Mutations in a minibinder against a Sphingomonadales peptidyl-prolyl cis-trans isomerase

Target isomerase sequence: MTEITRVPLQPIAKGALGKLWLGVAAAALAAGGLAWATLPKGVDVDVIKAGTGPSPTVADVVQINYKGMLENGKVFDQAERAVFPVEGVIPGFTQALEKMQKGGKYKVEIPAELAYGAQAQRNPQTGAVEIPANSDLVFEIELLDFKSRAEVEAQMRMMQQLQQQMQAQGGGAAKGGMPKGGMPPQPQ

Starting binder sequence: DEREFFKKLFKKFFKKLKKNYKSIILYFWVRRFARKLENGEPDERFMRIGYAVMLWMYSQELQ

Predicted starting complex, target first:
């Protein structure tokens, strides 16, 4: 049963209001079209292994295995169980991560303008150029997991409580009961 | 103050990671973050994301 009652709508046929919304709609379409036409190149994400579930957002932190290569195949970086924020890395990496699903493996091609652009990247230990200026990058990425900032903080609180409980029971072991890797203190 | 606390904590953690660690991408991310700290520009959200990354990396070392 549909009741079209009790809504004292002014008819759009009053002209002035309709013309205003047509102008707003036209402006929105023009702005959207211009924005779309001026968007930088996107990343190319090929699925090697399908993942499942939702994709990470800019509010998340990811854990990945990755291998980064230049177009000529030279590996400039590789890591397992690396942790990165989705926001704050190179823009192409962010765009790629937002298309992935947990458990998936992907081949990603990032144009230089979404990577490091004209700024060559040097190895901080040797000074050697690892990523030349204007390099397009190729990554193989396996998305192992992702969590929001709040989830990571909550999980760390649980782990700290368990560690304190184990330390109280176990007597602190030979390492003096201190966390390995110099765990950062929490803000007060 | 909370901002100075995060700056000290992050610099200490980064120094240890840099010494024991060879990832180029992570190094440049951390350097960009440190630059924002020095310029006095990072907002609370950006600081807490950096903190979450440090916490997760720490939890991996406990394993």
């Amino acid at each position: 049963m549909t009741e079209i009652t009790r809504v004292p709508l002014q008819p759009i046929a009053k002209g002035a209001l309709g013309k205003l919304w047509l102008g707003v709609a036209a402006a929105a379409l023009a702005a959207g079209g211009l924005a779309w036409a001026t968007l930088p190149k996107g990343v190319d994400v090929d699925v090697i292994k399908a993942g499942t579930g939702p994709s990470p957002t800019v509010a998340d932190v990811v854990q990945i295995n990755y291998k980064g290569m230049l177009e000529n195949g030279k590996v400039f970086d590789q890591a397992e169980r690396a942790v990165f924020p989705v926001e704050g890395v190179i823009p192409g990496f962010t765009q790629a991560l937002e298309k992935m699903q947990k458990g998936g493996k992907y081949k990603v091609e990032i144009p230089a303008e979404l990577a490091y652009g004209a700024q060559a990247q040097r190895n901080p230990q040797t000074g050697a150029v690892e990523i030349p200026a204007n390099s397009d990058l190729v990554f193989e990425i396996e998305l192992l997991d992702f969590k929001s900032r709040a989830e990571v903080e909550a999980q760390m609180r649980m782990m700290q409580q368990l560690q304190q409980q184990m330390q109280a029971q176990g007597g602190g072991a030979a390492k003096g009961g201190m966390p390995k890797g110099g765990m950062p203190p929490q803000p007060q | 103050d909370e901002r100075e606390f995060f700056k000290k904590l992050f610099k200490k953690f980064f120094k240890k990671l840099k010494k024991n660690y060879k990832s180029i991408i992570l190094y440049f991310w951390v350097r960009r973050f440190a630059r924002k700290l020095e310029n006095g520009e990072p907002d609370e959200r950006f600081m807490r994301i950096g903190y979450a990354v440090m916490l997760w990396m720490y939890s991996q070392e406990l394993q």

The site spanned the target's strands and loops around Y66, D77 and P85, a helix running through R149 and M159, and a proline-rich tail. The binder's second and third helices made most of the contacts, while its first met the tail. All structures and binding effects described here were computed, not measured.

The first mutant changed the binder's I to V at position 24 and R to M at position 48. I24 had touched target D77 and E130, with a backbone hydrogen bond to D77; R48 had lain against R149 and formed a salt bridge with E153. The predicted effect was negative, and the starting sequence remained the working design. No reliable binding mode emerged, and neither mutation could be singled out.

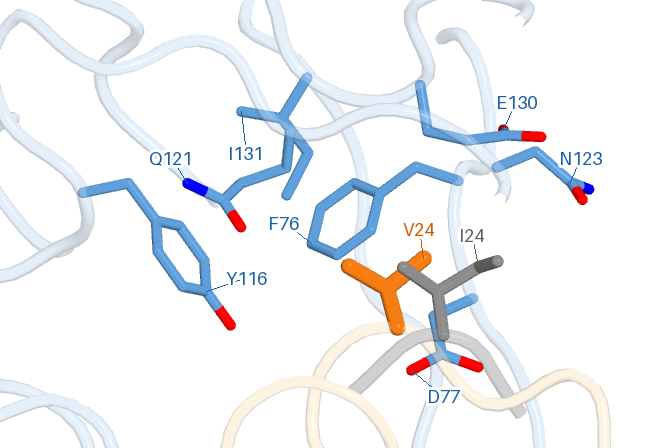
I to V at position 24 near target D77 and E130, with the old side chain gray, the new one orange and target residues blue. The close-ups each come from a single predicted structure, whose polar contacts are dashed; a bond that most other predictions lack is treated as absent in the text.

Next came Q to M at position 60, where glutamine had hydrogen-bonded to target Q63 and the backbone of R81. The calculation disfavored it. The binder could not be placed with confidence, perhaps because methionine cannot replace those bonds.

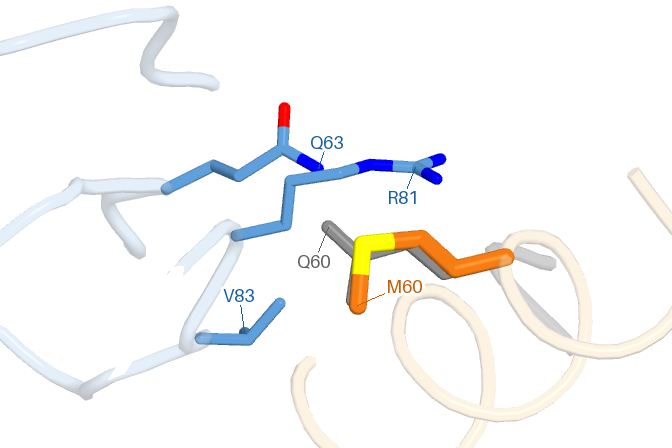
Q to M at position 60, with target Q63, R81 and V83.

The third mutant combined F to E at position 5 with F to L at position 28. F5 had rested on target P185, Q186 and P187, and F28 on Q121. Predicted affinity was essentially unchanged, and neither mutation was kept. L28 touched Y116 and Q121, while E5 had no lasting contact, so a gain may have canceled a loss.

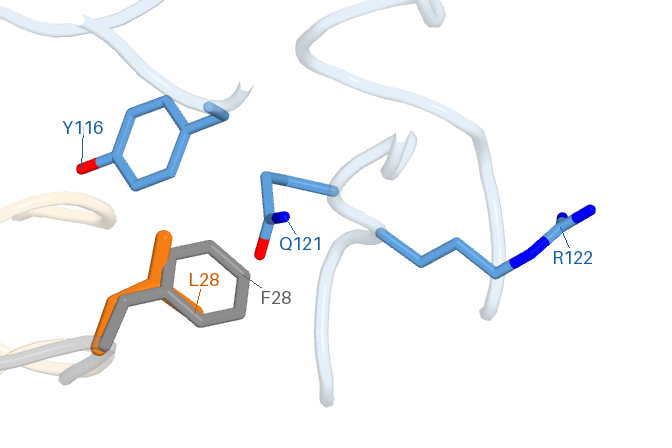
F to L at position 28, with target Y116, Q121 and R122.

S to M at position 59 replaced a serine that touched target M159. Predicted affinity rose, and this became the working design. The methionine reached Q155 and M156 as well, suggesting that a long nonpolar side chain covered this methionine-rich helix face better. Binder R31 also gained a hydrogen bond to Q121.

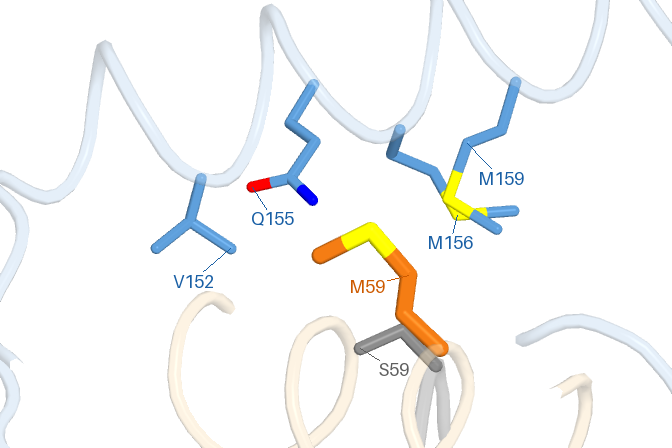
S to M at position 59, with target V152, Q155, M156 and M159.

R to L at position 45 altered the salt-bridge partner of target E87. The predicted effect was negative, and R45 stayed. Leucine made no steady contact, and the R31 hydrogen bond disappeared too. The missing charge pair was the likeliest cause.

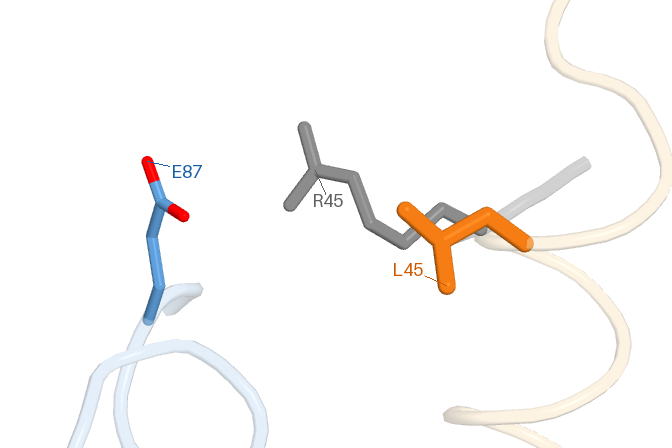
R to L at position 45, with target E87.

F to L at position 28 was then tried alone, with the phenylalanine now touching target Y116 and Q121. The calculation favored it, and it was carried forward. Leucine kept the same partners, so contacts did not explain the gain, though a smaller side chain may have fitted more easily. In hindsight, E5 had probably offset this benefit in the third mutant.

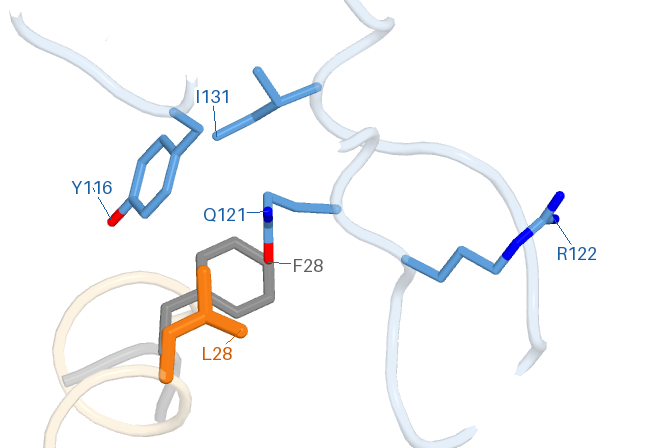
F to L at position 28, with target Y116, Q121, R122 and I131.

The seventh mutant paired I to M at position 25 with L to G at position 62. I25 had sat among target F76, F84 and F139, its backbone bonded to D77, and L62 had touched M159. Predicted affinity rose, and both joined the working design. M25 kept its predecessor's contacts and added Y66, F93, Y116 and packing on D77, while G62 only grazed the tail. Flexible methionine plausibly filled the aromatic pocket better, although neither mutation was tested alone.

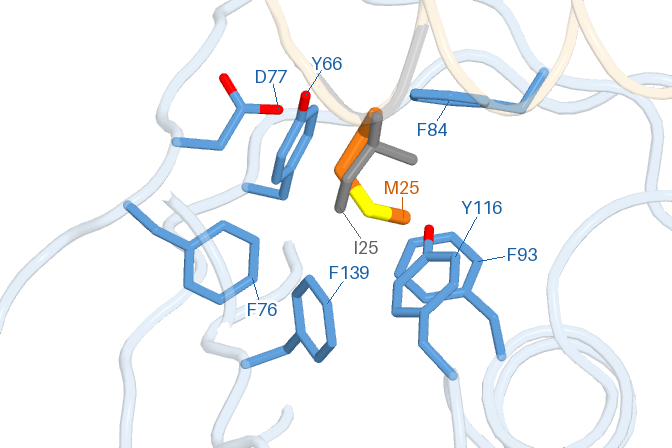
I to M at position 25, with target Y66, F76, D77, F84, F93, Y116 and F139.

S to H at position 23 came with L to F at position 26. S23 had hydrogen-bonded to target Y66 and D77, and L26 had brushed F84. The predicted effect was positive, and the pair was retained. H23 bonded to D77 and the backbone of Q78 and leaned on A79; F26 lightly touched Y66 and F84. The histidine's longer reach may have helped, but the credit could not be divided.

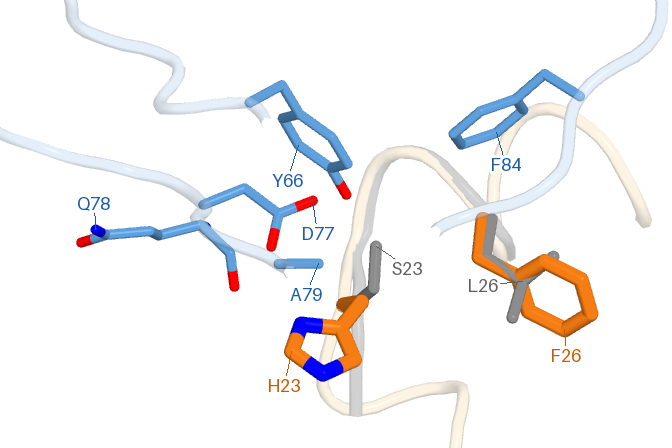
S to H at position 23 and L to F at position 26, with target Y66, D77, Q78, A79 and F84.

R to E at position 48 reversed a charge beside target R149. The arginine had packed against R149, despite their like charges, and against P187. Predicted affinity fell sharply, and the mutation was dropped. E48 did form a salt bridge with R149, but it lost P187, as did binder F5 and F6. Holding the tail may have mattered more than the new charge pair.

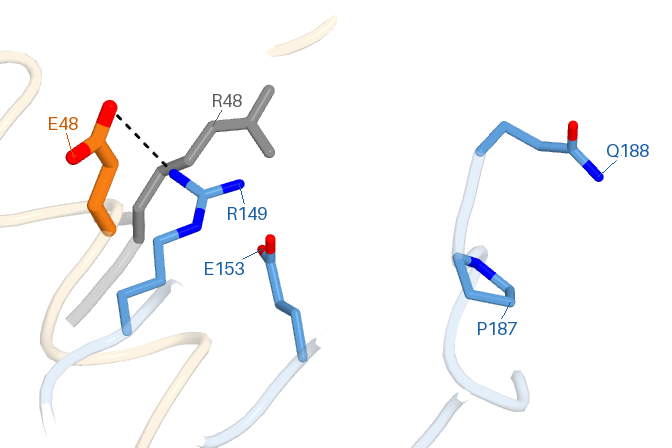
R to E at position 48, with target R149, E153, P187 and Q188.

The tenth mutant combined R to E at position 48 with Q to M at position 60. R48 had touched target R149 and P187, and Q60 had bonded to Q63 and R81. The calculation disfavored the pair, which was discarded. E48 again bridged to R149 and lost P187, while M60 packed on R81 and V83 without hydrogen bonds. Both losses probably counted, though the contacts did not explain why the fall was smaller than with E48 alone.

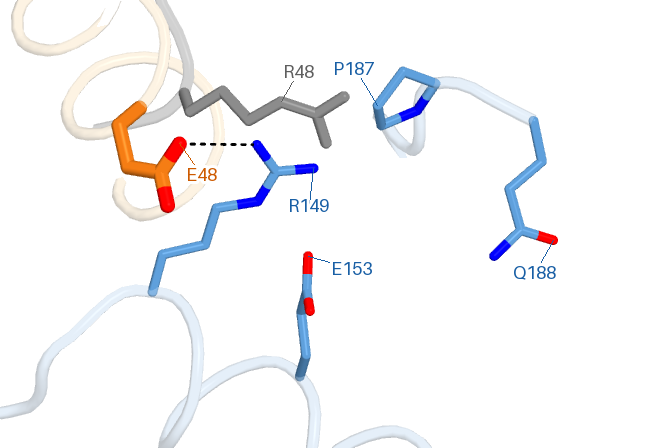
R to E at position 48, with target R149, E153, P187 and Q188.

Y to F at position 27 removed the hydroxyl from a ring resting on target P124. Predicted affinity fell, so tyrosine remained. Phenylalanine touched the same proline, leaving no evident reason for the drop.

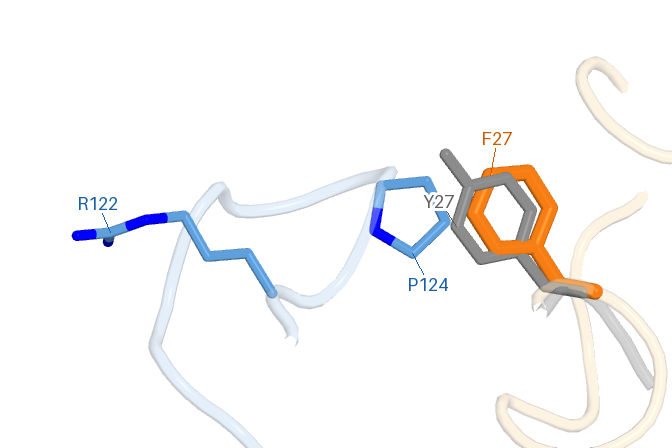
Y to F at position 27, with target R122 and P124.

I to N at position 49 was paired with Q to M at position 60. I49 had packed on target P85, and Q60 had bonded to Q63 and R81. The predicted effect was negative, and neither was adopted. N49 left P85 and hydrogen-bonded to the backbone of V58, while M60 merely touched R81. The new bond apparently could not make up for what was lost.

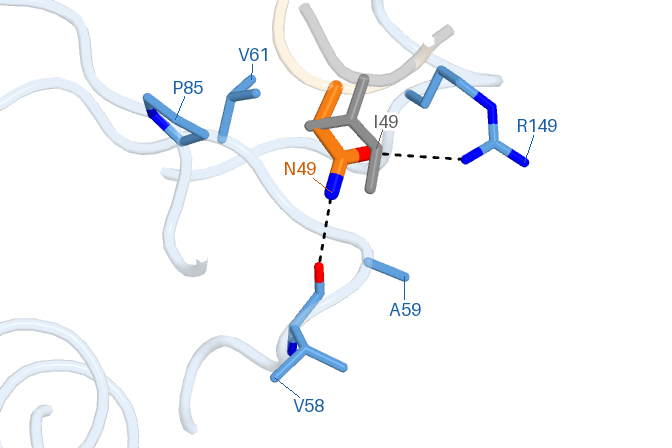
I to N at position 49, with target V58, A59, V61, P85 and R149.

I to N at position 49 was also tried alone, again replacing the isoleucine on target P85. It was strongly disfavored by the calculation and set aside. This time asparagine stayed on P85 and hydrogen-bonded to R149. Both N49 mutants thus gained a bond yet fared worse, suggesting that this spot needed a hydrophobic side chain. Why the single mutant suffered more was unclear.

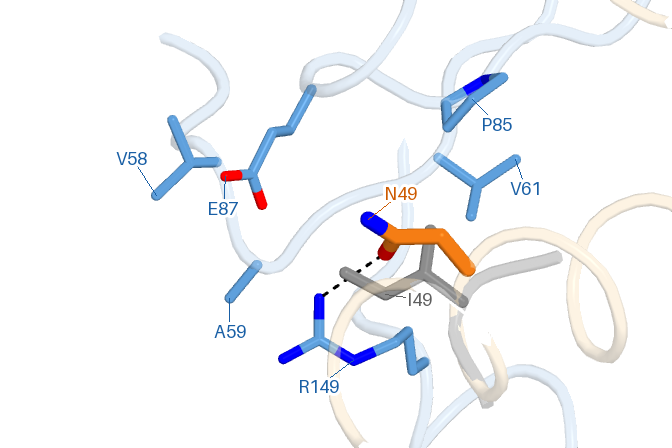
I to N at position 49, with target V58, A59, V61, P85, E87 and R149.

Y to G at position 21 removed a first-helix side chain that skimmed target P124 and Q125. Predicted affinity fell, and Y21 was kept. Glycine made a backbone hydrogen bond to Q125, but binder W29 lost F84 and M54 lost P184. Glycine may have loosened the helix and shifted the binder.

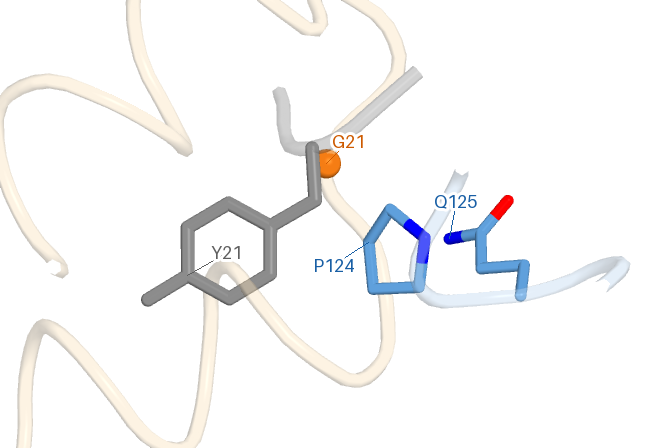
Y to G at position 21, with target P124 and Q125.

Another mutant carried L to F at position 9 and Q to M at position 60. L9 had touched target P185, and Q60 had bonded to Q63 and R81. The calculation disfavored it, leaving the working design unchanged. F9 reached P184 as well as P185, but M60 again lacked the hydrogen bonds. That loss could have accounted for the result, so the effect of F9 remained unknown.

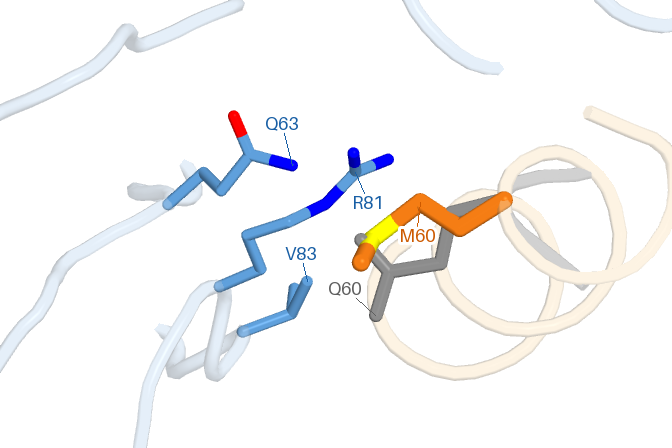
Q to M at position 60, with target Q63, R81 and V83.

N to S at position 20 also accompanied Q to M at position 60. N20 had no stable target contact, whereas Q60 had its bonds to Q63 and R81. The predicted effect was negative, and both were rejected. S20 likewise found no partner and M60 only packed on R81, pointing again to the lost glutamine.

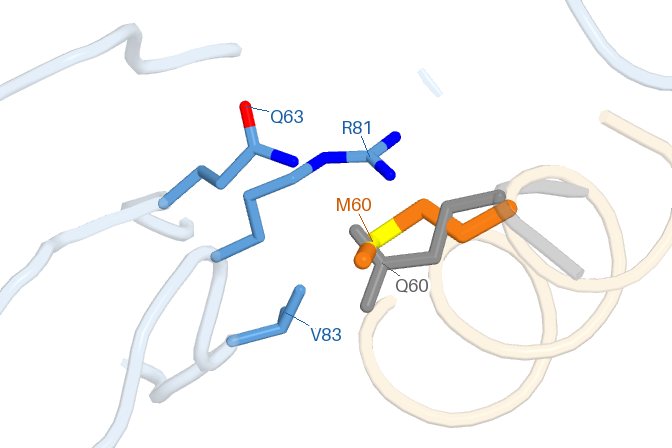
Q to M at position 60, with target Q63, R81 and V83.

The best design overall was the eighth mutant, carrying H23, M25, F26, L28, M59 and G62. Its interface was modelled with confidence, and its predicted affinity was far above that of the start.

Final binder sequence: DEREFFKKLFKKFFKKLKKNYKHIMFYLWVRRFARKLENGEPDERFMRIGYAVMLWMYMQEGQ

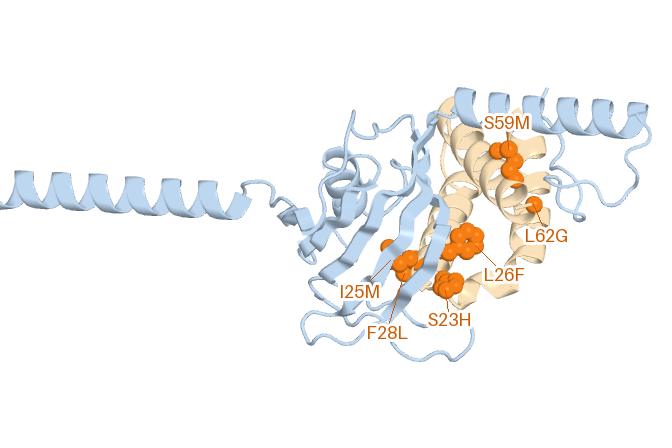
The final complex, with the target pale blue, the binder pale orange and side chains that differ from the start as orange spheres.

Overall, the predictions favored nonpolar side chains at several binder positions: methionine at 59 against target M156 and M159, leucine over phenylalanine at 28 beside Y116, and isoleucine at 49 on P85. Methionine at 25 in the aromatic pocket and histidine at 23 beside D77 were favored only together with G62 and F26, respectively. The backbones of 24 and 25 bonded to D77. W29, V53, L55, W56 and Y58 supplied much of the remaining packing but were never varied.

The predictions also favored keeping glutamine at 60 for target Q63 and R81, arginine at 45 for E87, arginine at 48 against R149 and P187, tyrosine at 21 and 27, and, less certainly, phenylalanine at 5 on the tail. They argued against giving up the polar contacts at 45 and 60 for hydrophobic ones, and against glutamate at 48 or asparagine at 49, even though these formed a new salt bridge or hydrogen bond.